# Shaping a minibinder for a DUF4426 protein

The target is a DUF4426 domain-containing protein from Spongiibacteraceae.

Target sequence: MLRHFLLSALLSLSCLTAIAQQQAEPSTPTEKQFGADTVYFSVLNTSFLSPDVARSYGLVRGDKKFLINVAIRRQQAGKDVAVEAQVTGSTSDLIHRTELEFLEVAEQDALYYIASFEIDNTEKRDFRLQIQAEGQRQSYDINFNKKLYVDE

Starting binder, 63 residues: PLRLEDFKGLSGAQLADFYAQYQQYRAILENADEDDDSPAARRARRQARFFIEFFDRMVRRAQ

The two are predicted to dock like this:
Amino acid sequence: MLRHFLLSALLSLSCLTAIAQQQAEPSTPTEKQFGADTVYFSVLNTSFLSPDVARSYGLVRGDKKFLINVAIRRQQAGKDVAVEAQVTGSTSDLIHRTELEFLEVAEQDALYYIASFEIDNTEKRDFRLQIQAEGQRQSYDINFNKKLYVDE
Amino acid sequence: PLRLEDFKGLSGAQLADFYAQYQQYRAILENADEDDDSPAARRARRQARFFIEFFDRMVRRAQ
């Protein structure tokens, strides 16, 4: 009787641990902190953009077309303020490294640095970013990988 | 707030990536413990606000 309860409890616990350990794919890092500054970054498929947004940013939407967004926010006197920067970077597969050309996009209380690129197939890509934030002497270095998906 | 239907036109993998991230950030703000003033909690709330605003701008039509 007690052994059957322990077996049932273990199976139930195993189901609960399996469900609780059912993890979403580990998220790619989307921020890095540098003192009072935080750099936010993300990569998304341009099909995610509304047509109006893509047009205003000079981007073409497409299954194989992606953007990377970089933004710098500074904690200053208890406030989180947007910070201007010079942003450079590159993306790479196993074979080629492509330089990213960032354009500044300013909208009232938002300041983004956006670059577009294209990939041929679903693949894991390496990203390297260098950020020279206004008022700082040293650049911020950010390196990350992200698996990008292409429909088909 | 964005809904699942606002993400239509994405593949299942793309949808899972972006909508799940959006939902996670929304949950952080909607369930925030306002008394938790730890550096980690403040950082999590700032990140969530940033990305919610970013996703809203990227997906919303100018209206």
């Amino acid at each position: 009787m007690l052994r059957h309860f322990l077996l049932s409890a273990l199976l139930s616990l195993s189901c609960l641990t399996a469900i609780a350990q059912q993890q979403a794919e580990p998220s790619t890092p989307t921020e890095k902190q540098f003192g009072a500054d935080t750099v936010y970054f993300s990569v998304l498929n341009t099909s995610f953009l509304s047509p109006d947004v893509a047009r205003s940013y000079g981007l073409v939407r497409g299954d194989k077309k992606f953007l990377i967004n970089v933004a710098i926010r500074r904690q200053q006197a208890g406030k989180d303020v947007a910070v201007e920067a010079q942003v450079t970077g590159s993306t790479s597969d196993l074979i080629h490294r492509t330089e990213l050309e960032f354009l500044e996009v300013a909208e009232q209380d938002a300041l983004y640095y956006i670059a577009s690129f294209e990939i041929d197939n679903t693949e894991k890509r390496d990203f390297r970013l260098q950020i020279q934030a206004e008022g700082q002497r040293q650049s911020y270095d950010i390196n990350f990988n992200k698996k990008l998906y292409v429909d088909e | 707030p964005l809904r699942l239907e606002d993400f239509k036109g994405l593949s299942g993998a793309q949808l899972a990536d972006f909508y799940a991230q959006y939902q996670q950030y929304r949950a952080i703000l909607e369930n925030a413990d306002e008394d938790d003033d730890s550096p980690a909690a403040r950082r999590a709330r700032r990140q969530a606000r940033f990305f919610i605003e970013f996703f809203d701008r990227m997906v919303r039509r100018a209206q």

The target's site spans strands bearing Y40, L44 and Y112, a helical patch around F48, and a loop around Y149. Binder helix 2 lies across the strands, while helix 1 and the loop before it meet F48 and Y149. All structures and binding effects here are computed, and none has been tested experimentally.

Each round mutates the parent, the best design so far. Mutations always refer to the binder.

## Around the target's helical patch

Problem 1. Does the loop mutation F7R improve predicted recognition of the target?

Solution. No, it is about the same, so the parent stays. Like phenylalanine, arginine rests against target F48. It adds a hydrogen bond to that residue's backbone, but repulsion from nearby target R61 may cancel the benefit.

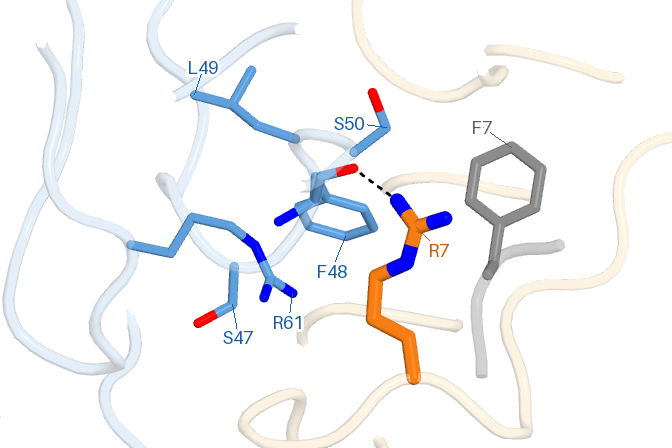
F7R near target F48 and R61, with the old binder overlaid on the new pose, the old side chain gray, the new orange and target residues blue. Throughout, dashed lines are the polar contacts of just the one model drawn; the text goes by what most predictions agree on, which may be fewer bonds.

Problem 2. Is the variant with loop mutations L10G and R61G expected to bind worse?

Solution. No, better, and it becomes the parent. Binder L10 lay against target S47 and F48; G10 instead makes a backbone hydrogen bond to S47. Binder Q14 and L15 take over from F7, F55 and M58 at target F48, while binder position 61 remains peripheral. Glycine's flexibility may allow this rearrangement, but neither mutation can be credited alone.

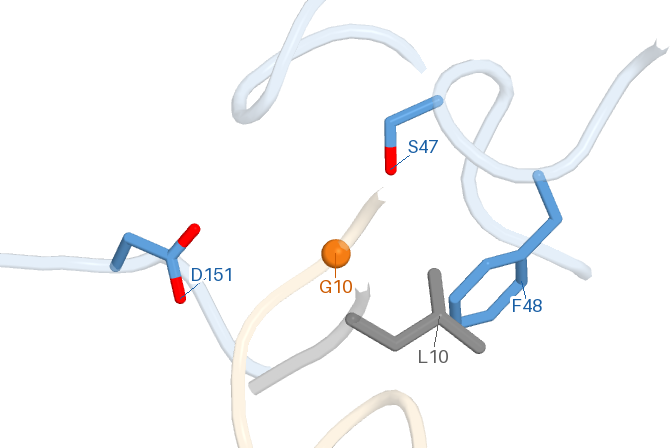
L10G beside target S47, F48 and D151.

Problem 3. With Q14E in helix 1, is the binder predicted to become less sticky?

Solution. No, stickier, and E14 is carried forward. It keeps glutamine's contacts with target N45, F48 and Y149, including the hydrogen bond to Y149's backbone, and adds target F66. Binder F7 regains target F48, and binder G12's backbone bonds to target D151. A carboxylate is a strong hydrogen-bond acceptor, which may suit this spot.

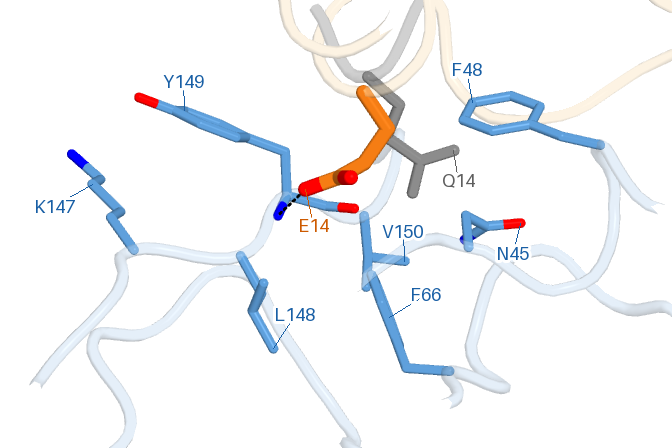
Q14E among target N45, F48, F66 and Y149.

Problem 4. Do A13V and E14F in helix 1, with loop mutation G61Q, undermine the parent's modelled binding?

Solution. Yes, severely. In the parent, A13 and E14 both meet target Y149. The variant cannot be placed reliably, so its contacts are unknown. Phenylalanine's side chain cannot make glutamate's hydrogen bond, and the added bulk may crowd the site.

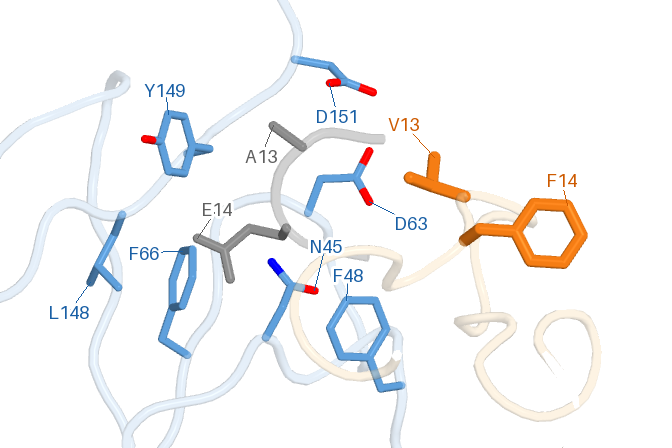
E14F and A13V overlaid on the parent's pose, near target F48, F66 and Y149.

## Across the target's strands

Problem 5. Is the variant with F18N in helix 1 and F51S in helix 2 worth synthesizing for tighter binding?

Solution. No, it is predicted to bind far worse. Binder F51 covered target T30, Y40, F41 and S42, whereas serine reaches only target P29. Binder N18 retains the contact with target F48 and adds a hydrogen bond to target S27. Losing F51's broad ring is the likelier cause, though the pair leaves this unproven.

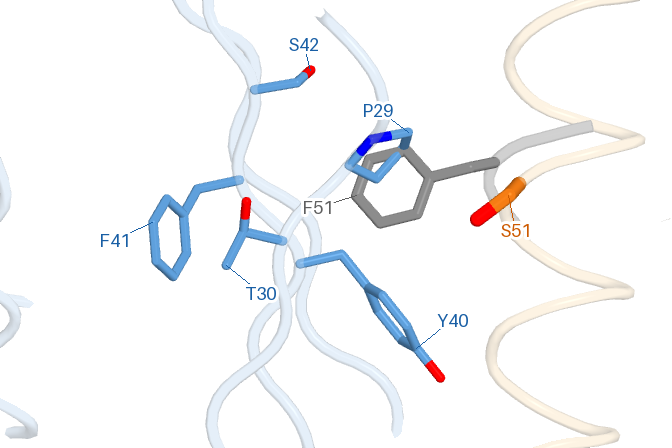
F51S near target P29, T30 and Y40.

Problem 6. What is the predicted binding consequence of F18Y with the helix 2 mutations Q47I and R57K?

Solution. Decline. Binder Y18 adds contact with target L44, but I47 cannot keep glutamine's hydrogen bond to target T30. Binder K57 still lies against target A110 and Y112, yet loses arginine's salt bridges to target E107 and D109. Positive charge alone may be insufficient without arginine's reach.

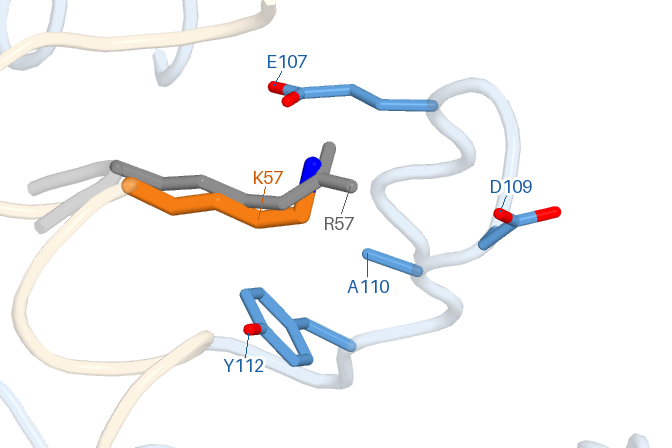
R57K beside target E107, D109 and Y112.

Problem 7. Do L15A in helix 1 and R57G confer improved recognition in the model?

Solution. No, predicted recognition worsens greatly, and no dependable bound arrangement emerges. Alanine shortens a side chain that met target F48. Glycine removes the one that paired with target E107 and D109, and may also loosen helix 2.

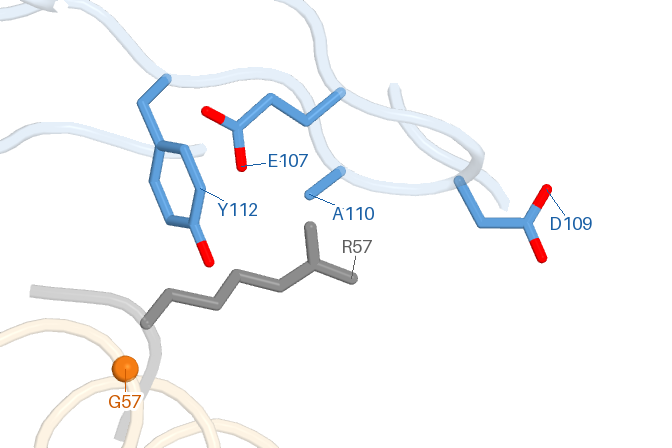
R57G with target E107, D109 and Y112.

Problem 8. Is the variant with F54L and R57P in helix 2 expected to bind worse?

Solution. Yes, far worse, and its position on the target is uncertain. Binder F54's ring sat against target L44, N69 and Y112, a surface leucine may cover less well. Proline cannot form R57's salt bridges and tends to break helices.

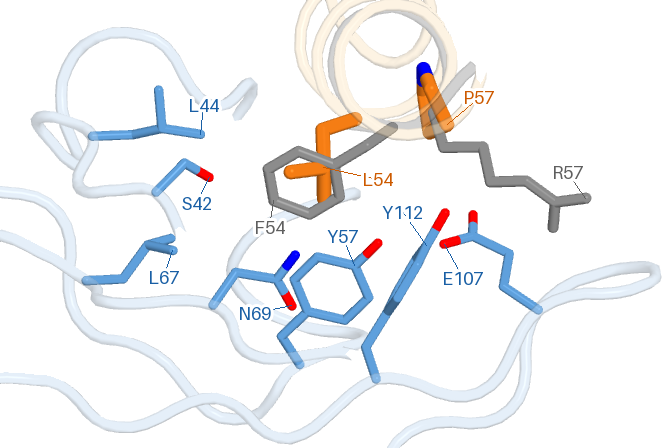
F54L and R57P near target L44, N69, E107 and Y112.

## Where both helices and the loop meet the target

Problem 9. With V59I in helix 2, does the modelled binder become less sticky?

Solution. No, it is predicted to be about equally sticky, so V59 stays. Valine only grazed target F48 and S50. The larger isoleucine settles against F48, but binder E14 loses that contact and G12 loses its bond to target D151, perhaps an even trade.

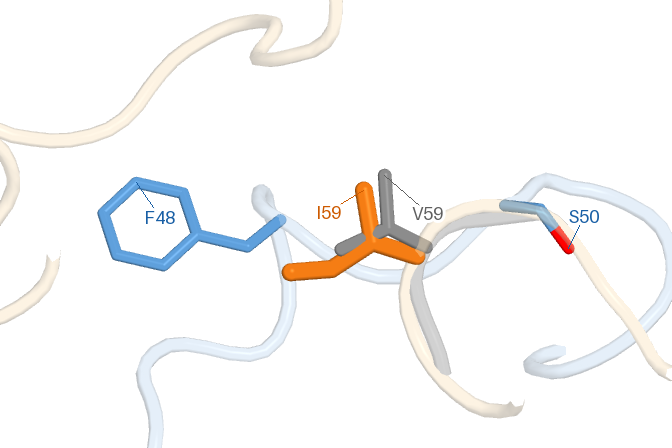
V59I beside target F48 and S50.

Problem 10. Do L15T and F18A in helix 1, with loop mutation A62P, undermine what the parent does well?

Solution. No, they build on its predicted binding, and all three are kept. Binder T15 and A18 meet target F48, as their larger predecessors did, and binder position 62 remains at the fringe. Binder G12's bond to target D151 disappears. These contacts do not explain the gain.

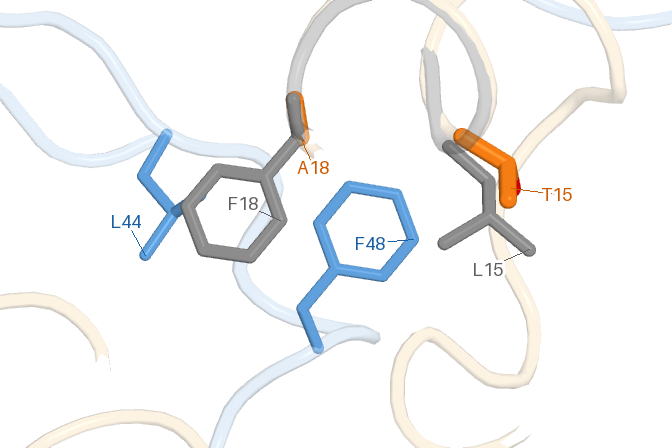
F18A and L15T near target L44 and F48.

Problem 11. Is the variant with G10A, G12S and E14Q, around the start of helix 1, worth making for tighter binding?

Solution. No, it is expected to bind worse. Binder A10 loses the backbone bond to target S47, although G9 makes one instead. Binder S12, like glycine, only brushes target D151. Binder Q14 keeps its bond to target Y149 but trades packing against F48, F66 and Y149 for N45. This agrees with round 3's preference for glutamate without isolating it again.

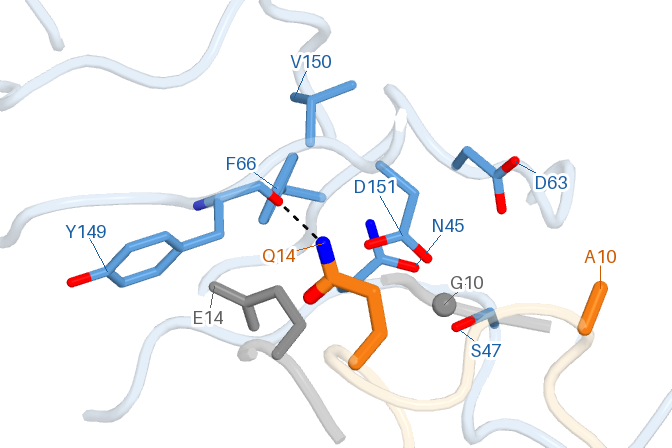
E14Q and G10A among target N45, S47, F66 and Y149.

Problem 12. What verdict describes the computed effect on binding of Y25L in helix 1 with F54L and F55W in helix 2?

Solution. Decline. Binder L25 lacks tyrosine's hydrogen bond to target T30, and L54 keeps target N69 and Y112 but loses L44. Binder W55 lies against target L44 and F48, where F55 hardly reached, while binder E14 and T15 lose F48. The larger ring may displace useful contacts.

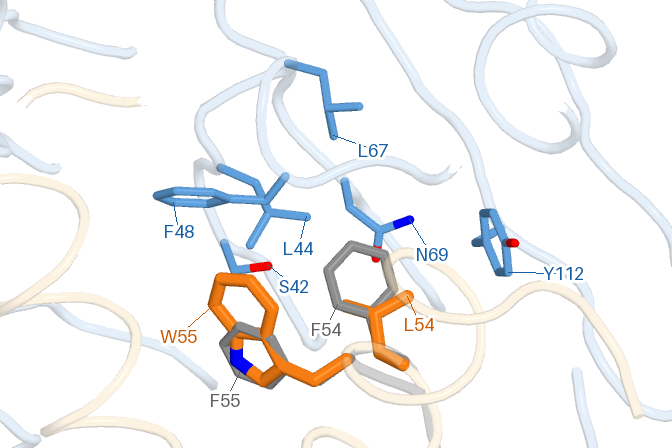
F54L and F55W near target L44, F48 and Y112.

## The edges of the interface

Problem 13. Does the loop mutation S11Y improve predicted recognition?

Solution. No, it worsens. Serine bonded to target Y149's backbone and nestled against V150 and D151; tyrosine makes no lasting contact. The binder loop finds new backbone bonds to target S47 and F48, but helix 1 loses packing at target Y149 and F48. The ring is probably too large for serine's niche.

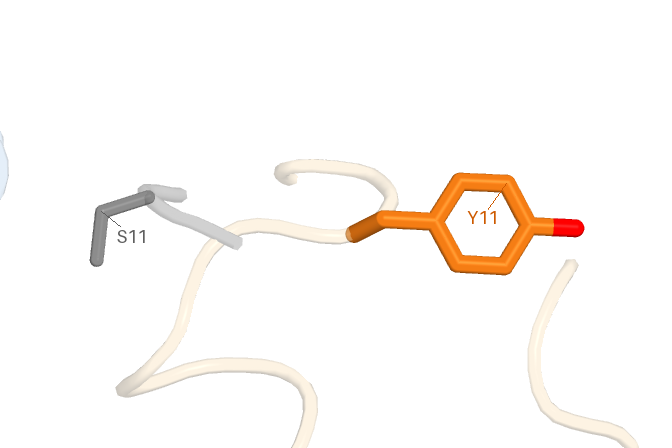
S11Y with the old binder overlaid on the new pose and no target residue near enough to draw.

Problem 14. Is the variant with R46S and F54V in helix 2 expected to bind worse?

Solution. Yes, much worse. Binder R46 lay along target Q75 and D80, whereas serine offers a hydrogen bond to D80. Binder V54 loses target L44 and Y112 and scarcely reaches N69, while binder F50 loses target R73 and Y112. Short, branched valine may both underfill the site and weaken the helix.

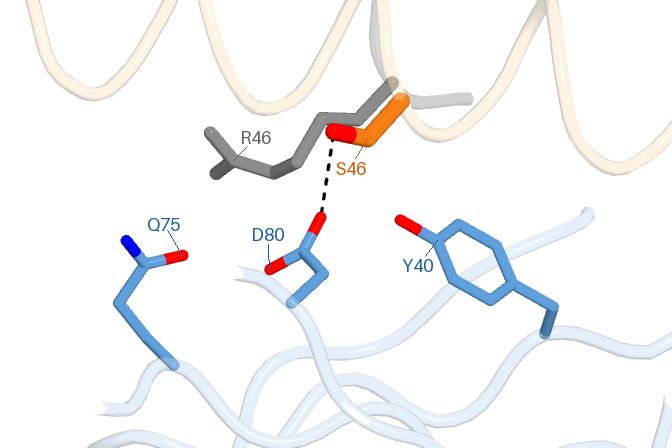
R46S near target Y40, Q75 and D80.

Problem 15. With the loop mutation K8Q, is the binder predicted to become less sticky?

Solution. No, about equally sticky, and K8 stays. Both residues only skim target S47 and F48, suggesting that this charge contributes little.

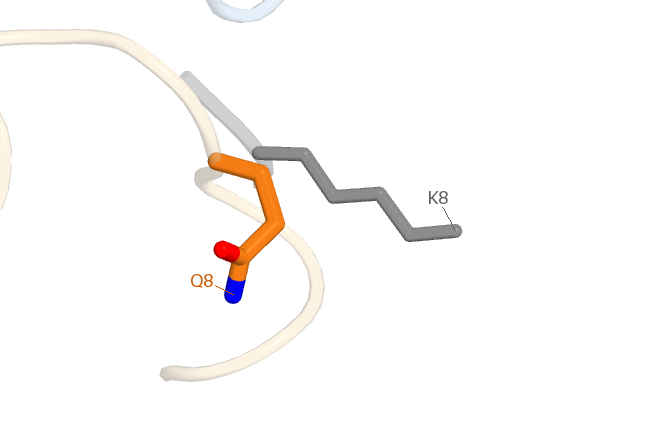
K8Q, with no target residue close enough to show.

Problem 16. Do the loop mutations F7P, S11N and P62A undermine the parent's modelled binding?

Solution. Yes, greatly. Binder P7 loses phenylalanine's contact with target F48, N11 loses serine's bond to target Y149, and A62 gives up already faint contacts. Binder D17's salt bridge to target K146 also disappears, suggesting that a reshaped loop disturbs helix 1.

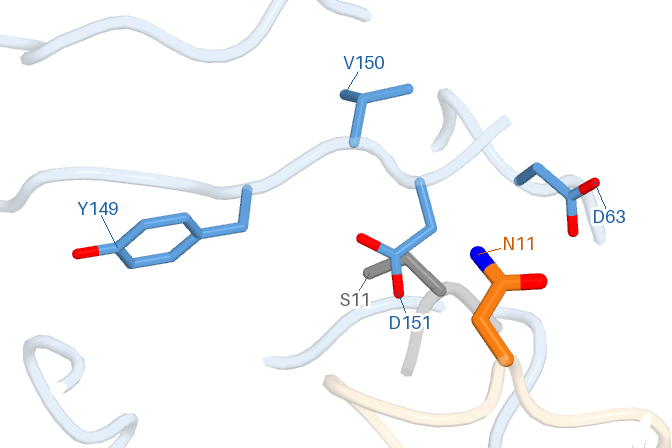
S11N near target D63, Y149 and D151.

## The whole interface

The best design comes from round 10 and carries L10G, Q14E, L15T, F18A, R61G and A62P. It is predicted to bind far better than the start, with a confidently modelled interface.

Final binder: PLRLEDFKGGSGAETADAYAQYQQYRAILENADEDDDSPAARRARRQARFFIEFFDRMVRGPQ

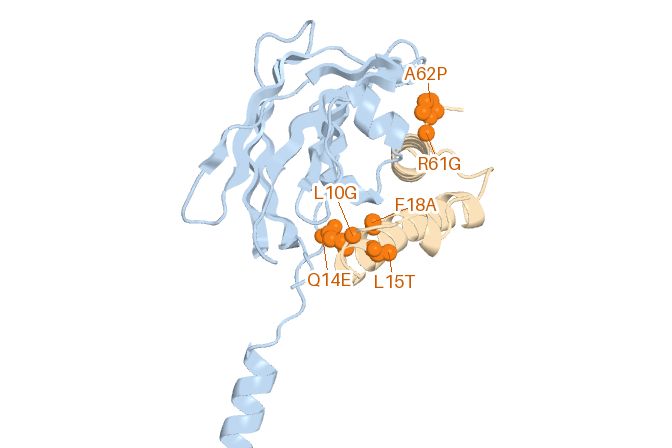
The final complex, with the target pale blue, the binder pale orange and side chains that differ from the start as orange spheres.

Along binder helix 2, the predictions favor aromatic F50, F51 and F54 over the target's strands, hydrophobic M58 near target L49 and Y57, and arginine at 57 facing target E107. Binder Y25 and Q47 supply hydrogen bonds to target T30. This advice rests on contacts and combined mutations, since none of these positions is changed alone.

Near target Y149, single mutations favor glutamate over glutamine at binder position 14 and small serine over tyrosine at 11. The favored design also has glycine at 10, acidic D17 facing target K146, and compact T15 and A18 joining F7 around target F48. The predictions discourage bulky rings beside the target's Y149 loop, shrinking binder F51 or F54, and replacing binder R57.